# Reading an interface: a minibinder for 8-oxo-dGTP diphosphatase

The target was 8-oxo-dGTP diphosphatase from Gammaproteobacteria, an enzyme that clears an oxidized nucleotide before it can enter DNA.

Target sequence: MIRLQVVAGILQKRTGEVLITERVDDGPFHGLWEFPGGKIRTDESIGDALARELFEEIGILPTATEHFIHLQHDYPDRQVEIDFFIVERWKNEPAGLEGQQMSWIDIAALDASMLLPANKPVIKALRQRYAGGAAGTNSYNPQQSGEINQP

Starting binder, 73 residues: SLKKFYNELSEEDKKMAREFIKRGRELGGKKVSEEKLLFWFFVIFAFAEEKGKPTLEEMIKELEKKLKRYLKN

A model of the two together, with the target as the first chain:
């Protein structure tokens, strides 16, 4: 069984939208969307792999990232392990450098039918992470209506 | 391209990038290209800049970590 180690970046704007990119190859996933990323090489750390893939595919240098979730997905011929990082800040403007389309999309508008199979579980994880509302200072607490968030 | 990022650096930061590359070639020899070193400079510099401009010594410390991993393979 072939096992692949993959890294992917979830770029998120301050307004909350996340970046997805469309597969343009003629393979079975043509027209489906994914978070940008790729294989981790043996001569690089996972953080370096993330930076390299994002730079190659969409032309950005990540400056603030956070590990988000590790997922495993089995295809008929290979097992894929993907580490997803939230990319909170970056330099340069994203561009589809490999010819792919890009879309900034609200997390609430993400639908599983849009994404590659290995990426689908990310939707629920993203919704759970951001269900607490703006700034995310506290988890939901019904006894604290009118809460003021001040650093 | 990396050349665009380099050209947009201040003259002081261009000097730091050149010293970083020089030191990387001294430590890694022909096993590491200048293009790889310039990319590492930007990766390290971009992450470090979030907390204030990095010193050359801080940059070199991170370079040594990357070279150690890179040269093991």
């Amino acid at each position: 069984m072939i096992r692949l180690q993959v890294v992917a970046g979830i770029l998120q704007k301050r307004t909350g939208e996340v970046l997805i990119t469309e597969r343009v190859d003629d393979g079975p996933f043509h027209g489906l969307w994914e978070f940008p990323g790729g294989k981790i090489r043996t001569d690089e750390s996972i953080g370096d792999a993330l930076a390299r893939e994002l730079f190659e595919e969409i032309g950005i240098l990540p400056t603030a990232t956070e590990h988000f979730i590790h997922l495993q997905h089995d295809y008929p011929d290979r097992q894929v392990e993907i580490d997803f990082f939230i990319v909170e800040r970056w330099k340069n403007e994203p561009a589809g450098l490999e010819g792919q389309q890009m879309s900034w999309i609200d997390i609430a508008a993400l639908d599983a039918s849009m994404l590659l199979p290995a990426n689908k579980p990310v939707i629920k994880a993203l919704r759970q992470r951001y269900a607490g509302g703006a700034a995310g200072t506290n988890s939901y607490n019904p006894q604290q209506s009118g809460e003021i968030n001040q650093p | 391209s990396l050349k665009k990022f380099y050209n947009e650096l201040s003259e002081e930061d261009k000097k730091m990038a050149r010293e970083f590359i020089k030191r990387g070639r001294e430590l890694g020899g022909k096993k590491v290209s200048e293009e790889k070193l310039l990319f590492w400079f930007f990766v390290i510099f971009a992450f470090a800049e979030e907390k204030g401009k990095p010193t050359l010594e801080e940059m070199i410390k991170e370079l040594e970590k990357k070279l150690k991993r890179y040269l093991k393979n």

The site on the target took in a loop from R41 to S45, a helix carrying D48, A51, R52 and F55, and strands bearing L61 to A64, R89 and K91, with G59 and N92 in adjoining loops. The binder met it with its first, third and fourth helices.

Every structure and outcome described here was computed, and none was measured. At each step, a script made one or two swaps in the baseline, the best design up to that point.

## 1. E49K

E49K was computed to be strongly unfavorable. In the binder's third helix, E49 had formed a salt bridge with target K91. The variant could not be placed reliably on the target, plausibly because two positive charges now faced each other.

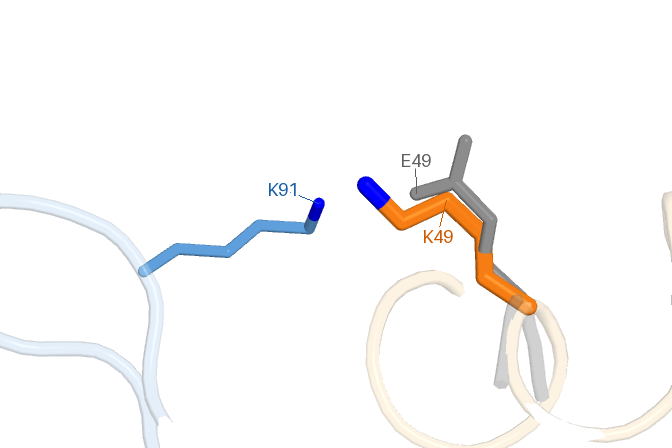
E49K and target K91, overlaid on the earlier pose, with the old side chain gray, the new one orange and the target blue. In every panel, a dashed line is a polar contact in that particular model; the text follows the consensus of the predictions, so the two can differ.

## 2. F39I

With F39I, the modelled interface deteriorated sharply. Binder F39, also in the third helix, had lain against A51, R52 and F55 of the target helix. No dependable binding arrangement emerged, suggesting that a smaller, branched side chain could not replace the broad ring.

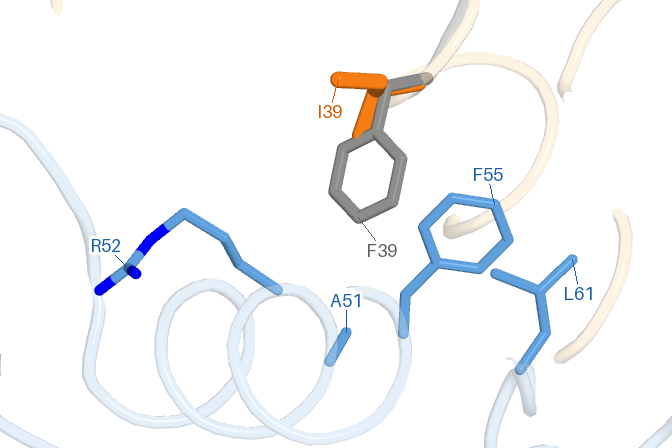
F39I overlaid on the earlier pose, with target A51, R52, F55 and L61.

## 3. E49V and E50A

Together, E49V and E50A were expected to hurt badly. Binder E49 had paired with target K91, while E50 had formed a salt bridge with target R89 and a hydrogen bond with T63. Neither replacement can make such side-chain bonds, and the binder's placement became uncertain.

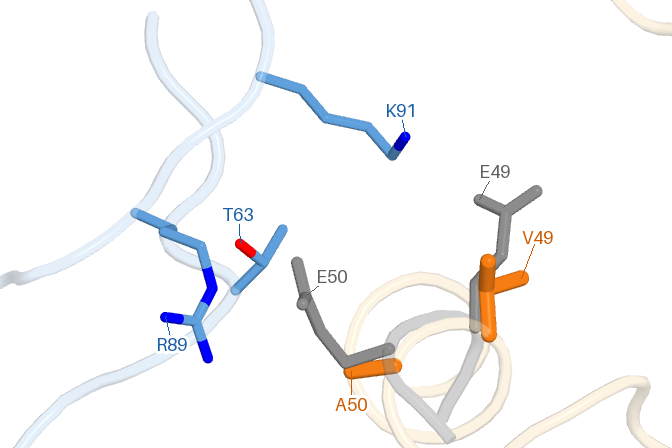
E49V and E50A overlaid on the earlier pose, with target T63, R89 and K91.

## 4. F42Y and E50P

F42Y with E50P was computed to be highly unfavorable, leaving no trustworthy pose. Binder F42 had rested on target L61, and tyrosine added a polar hydroxyl to that ring. Proline removed the acid facing target R89 and may have distorted the third helix. Either swap could have been responsible.

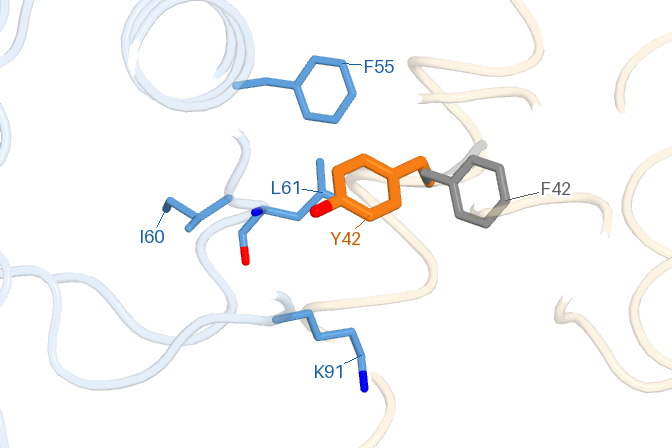
F42Y overlaid on the earlier pose, with target F55, I60, L61 and K91.

## 5. F5Y

F5Y was expected to hurt. Binder F5, in the first helix, had nestled against target F55, L61 and N92. One extra hydroxyl left the docking in doubt, perhaps because this largely nonpolar spot offered it little room or no bonding partner.

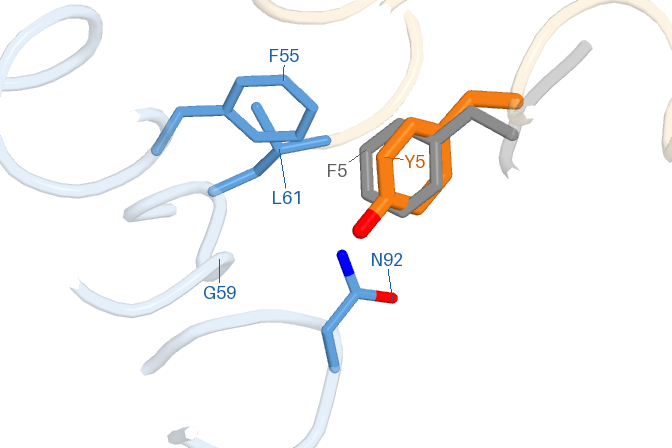
F5Y with target F55, G59, L61 and N92.

## 6. R69L

R69L improved the modelled interface and entered the baseline. In the binder's fourth helix, R69 had touched target E44 and S45 without forming a salt bridge. Leucine kept both contacts and added D43. A compact nonpolar side chain may have fitted this loop better, despite its acidity.

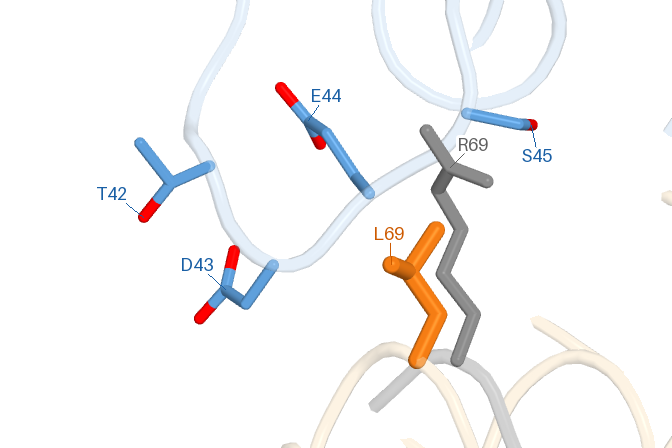
R69L with target T42, D43, E44 and S45.

## 7. F39E and K66N

The modelled interface deteriorated severely under F39E and K66N, and the binder's position became unclear. The first swap put a charge where a ring had covered target A51, R52 and F55. The second removed the fourth helix's salt bridge to target D48. Both were plausible liabilities.

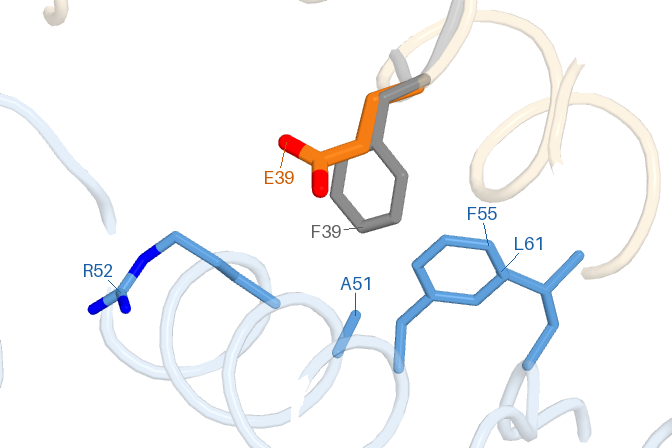
F39E overlaid on the earlier pose, with target A51, R52, F55 and L61.

## 8. Y70N

Y70N was expected to hurt a great deal. Binder Y70, late in the fourth helix, had leaned on target D43, and asparagine gave no reliable complex. The large ring may have supplied surface that a short polar side chain could not.

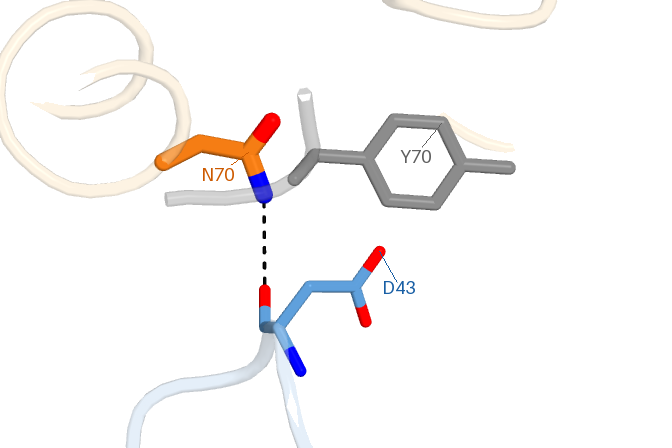
Y70N with target D43.

## 9. M16I

M16I was computed to be favorable and was carried forward. Neither side chain at this position in the binder's second helix touched the target consistently, and binder F47 lost its contact with target P62. The contacts did not explain the gain.

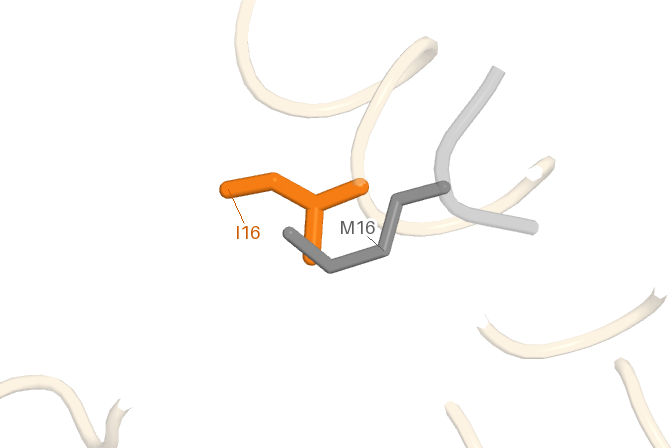
M16I, with no target residue close enough to be drawn.

## 10. E50W and K72S

E50W plus K72S made the modelled interface deteriorate markedly. Tryptophan kept none of binder E50's hold on target T63 and R89, while binder position 72 had no lasting contact before or after. The binder shifted, separating its F47 from target T63 and its E49 from target K91. Losing the glutamate was the likelier cause, though it was not tested alone.

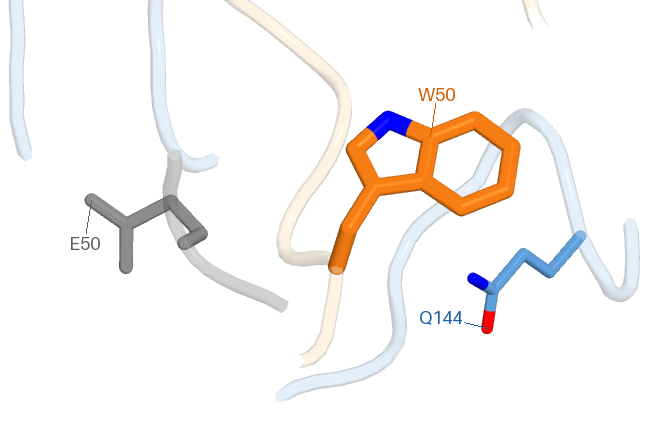
E50W with target Q144, the old binder overlaid on the new pose.

## 11. E49K and Y70F

E49K combined with Y70F was computed to be very unfavorable, with no credible docking. The binder again lost its salt bridge to target K91, and the ring beside target D43 lost its hydroxyl. Since E49K had done such damage alone in step 1, this said little about Y70F.

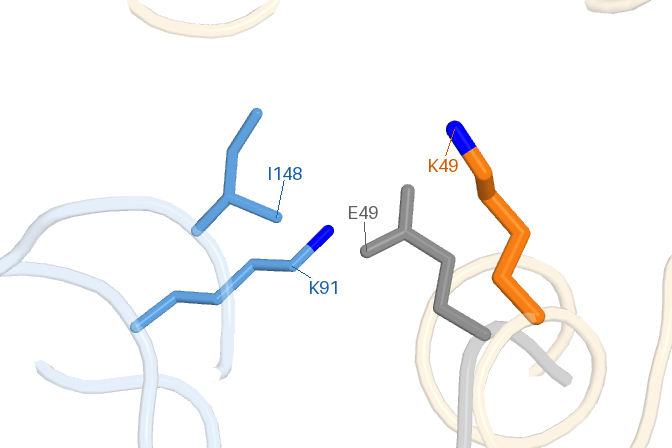
E49K overlaid on the earlier pose, with target K91 and I148.

## 12. F5L and L69R

F5L and L69R together were expected to hurt considerably. Leucine at binder position 5 still reached target F55 but let go of L61 and N92. Arginine at 69 touched the same target residues as leucine had, D43 through S45, yet reversed the gainful swap of step 6. Both may have contributed.

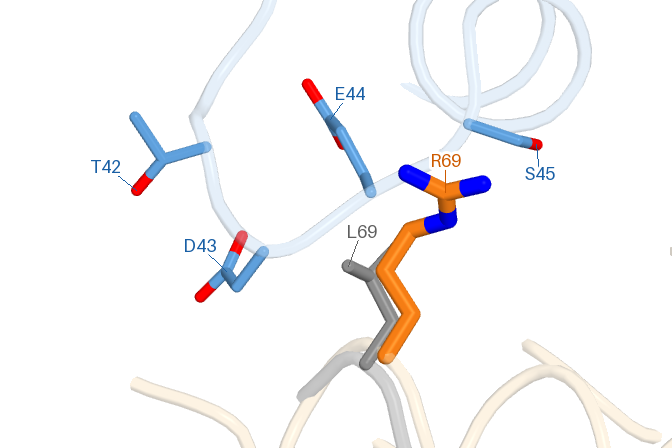
L69R with target T42, D43, E44 and S45.

## 13. F39M and F47L

The pairing of F39M and F47L was computed to be deeply unfavorable. The binder's third helix gave up two rings, one against target A51, R52 and F55, the other against T63. Both replacements were hydrophobic, yet the pose became unreliable, hinting that shape mattered at one or both positions.

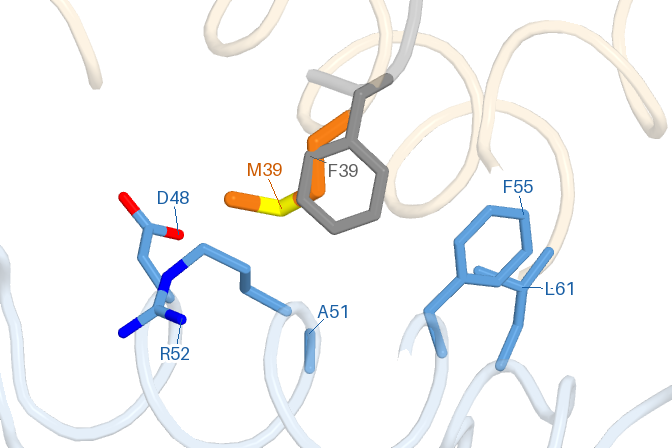
F39M with target D48, A51, R52, F55 and L61.

## 14. F42L and K51N

With F42L and K51N, the modelled interface improved, and both joined the baseline. Leucine only grazed target L61, where binder F42 had rested, and binder position 51 made no sustained contact either way. Binder F5 gained a contact with target K91, while K66 kept its salt bridge to target D48 but lost its close packing there. Less bulk at 42 may have let F5 settle, though neither swap was isolated.

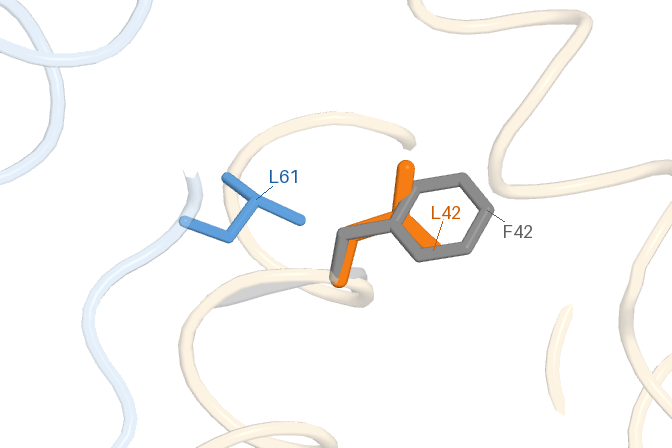
F42L with target L61.

## 15. F5V

F5V was expected to hurt substantially. Binder F5 had spanned target F55, L61, K91 and N92, whereas valine reached only F55. Binder K4 also lost its hydrogen bond to target N92, suggesting that the ring had helped hold its neighbor in place.

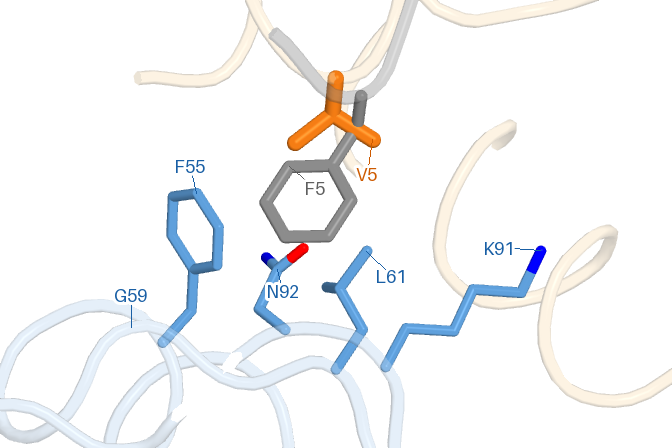
F5V with target F55, G59, L61, K91 and N92.

## 16. F47V and K66E

F47V and K66E caused a steep deterioration in the modelled interface. Binder F47 had been covering target P62, T63 and T65 in this baseline, and valine merely brushed the first two. K66E turned the salt bridge with target D48 into a meeting of negative charges, a likely penalty. Binder W40 gained a hydrogen bond to D48, but E50 no longer nestled against target R89.

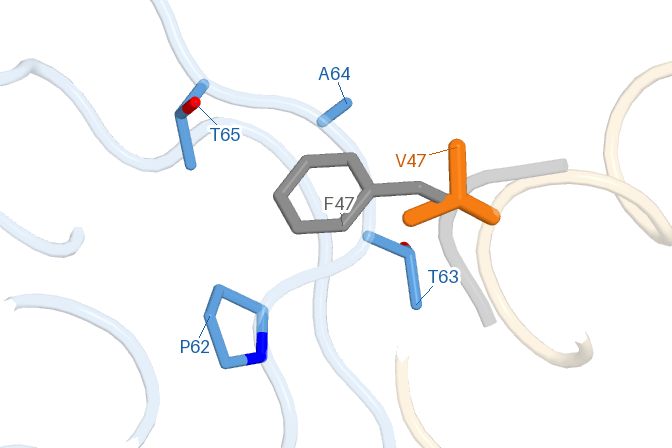
F47V with target P62, T63, A64 and T65.

## 17. F47Q and L56F

F47Q with L56F was expected to help, and both were kept. Glutamine at binder position 47 only skimmed target P62 and T63, and position 56, in the binder's fourth helix, had no regular target contact with either side chain. The contacts did not account for the gain. Still, the ring at 47 proved dispensable here, pointing toward K66E as the larger problem in step 16.

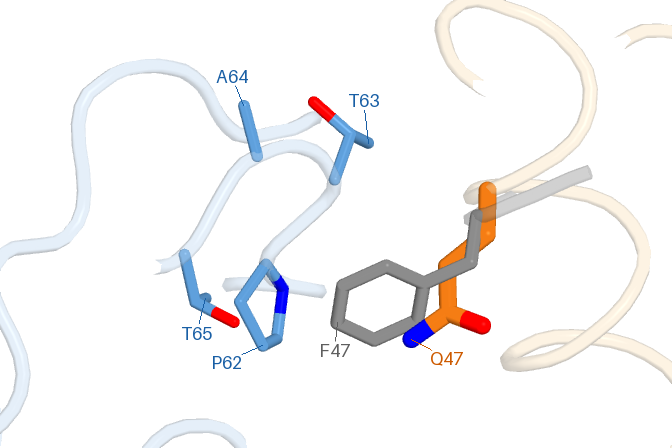
F47Q with target P62, T63, A64 and T65.

## 18. L42Y

L42Y was computed to be unfavorable. Where leucine had hardly reached target L61, tyrosine pressed against F55 and L61 and hydrogen-bonded to N92, and binder F39 also gained L61. However, binder F5 lost target F55 and L61, and K4 lost its bond to N92. The new ring seemed to crowd the first helix out of its place.

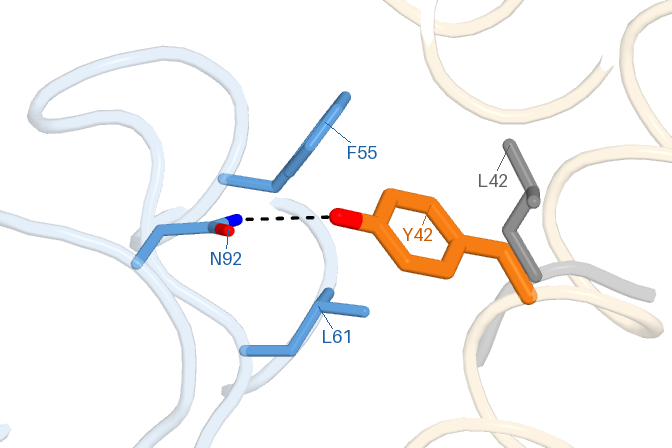
L42Y with target F55, L61 and N92.

## 19. F5I and F39W

Under F5I and F39W, the modelled interface deteriorated greatly. Isoleucine at binder position 5 retained only target F55, echoing leucine and valine. Tryptophan kept binder F39's contacts and added target L61, but binder V43 lost target A51 and K4 lost its bond to N92. The damage resembled step 15, so the tryptophan's own effect remained unclear.

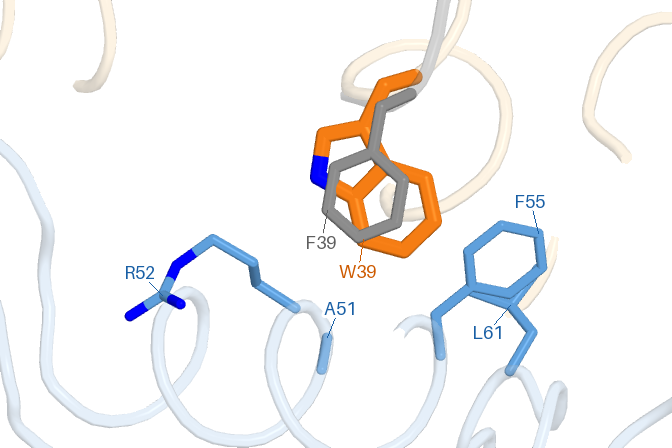
F39W with target A51, R52, F55 and L61.

## What this target wants

The best design came from step 17 and carried M16I, F42L, F47Q, K51N, L56F and R69L. It was predicted to be far better than the start, with a confidently modelled interface.

Final binder: SLKKFYNELSEEDKKIAREFIKRGRELGGKKVSEEKLLFWFLVIFAQAEENGKPTFEEMIKELEKKLKLYLKN

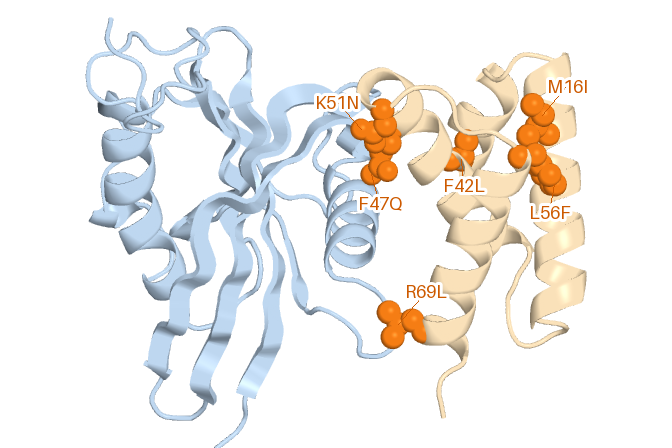
The final complex, with the target pale blue, the binder pale orange and side chains that differ from the start as orange spheres.

The predictions favored phenylalanine at binder positions 5 and 39, covering the target surface around F55, with L2 and V43 alongside. At 5, smaller aliphatic side chains lost reach, and even tyrosine fared worse. No design replacing F39 came out ahead, though only isoleucine was tried alone.

Around that core, the predictions favored matched charges: binder E49 with target K91, E50 with R89, and K66 with D48. Every design that removed one of these pairs lost ground, with the cleanest evidence at E49. Against the target's D43 loop, they preferred leucine to arginine at binder position 69, and tyrosine to asparagine at 70.

Binder positions 42 and 47 did without their rings in the best design, although those swaps were accepted with partners. The modelled results argued against reversing the paired charges, shrinking the central rings, or adding bulk at 42 that wins its own contacts at the expense of F5.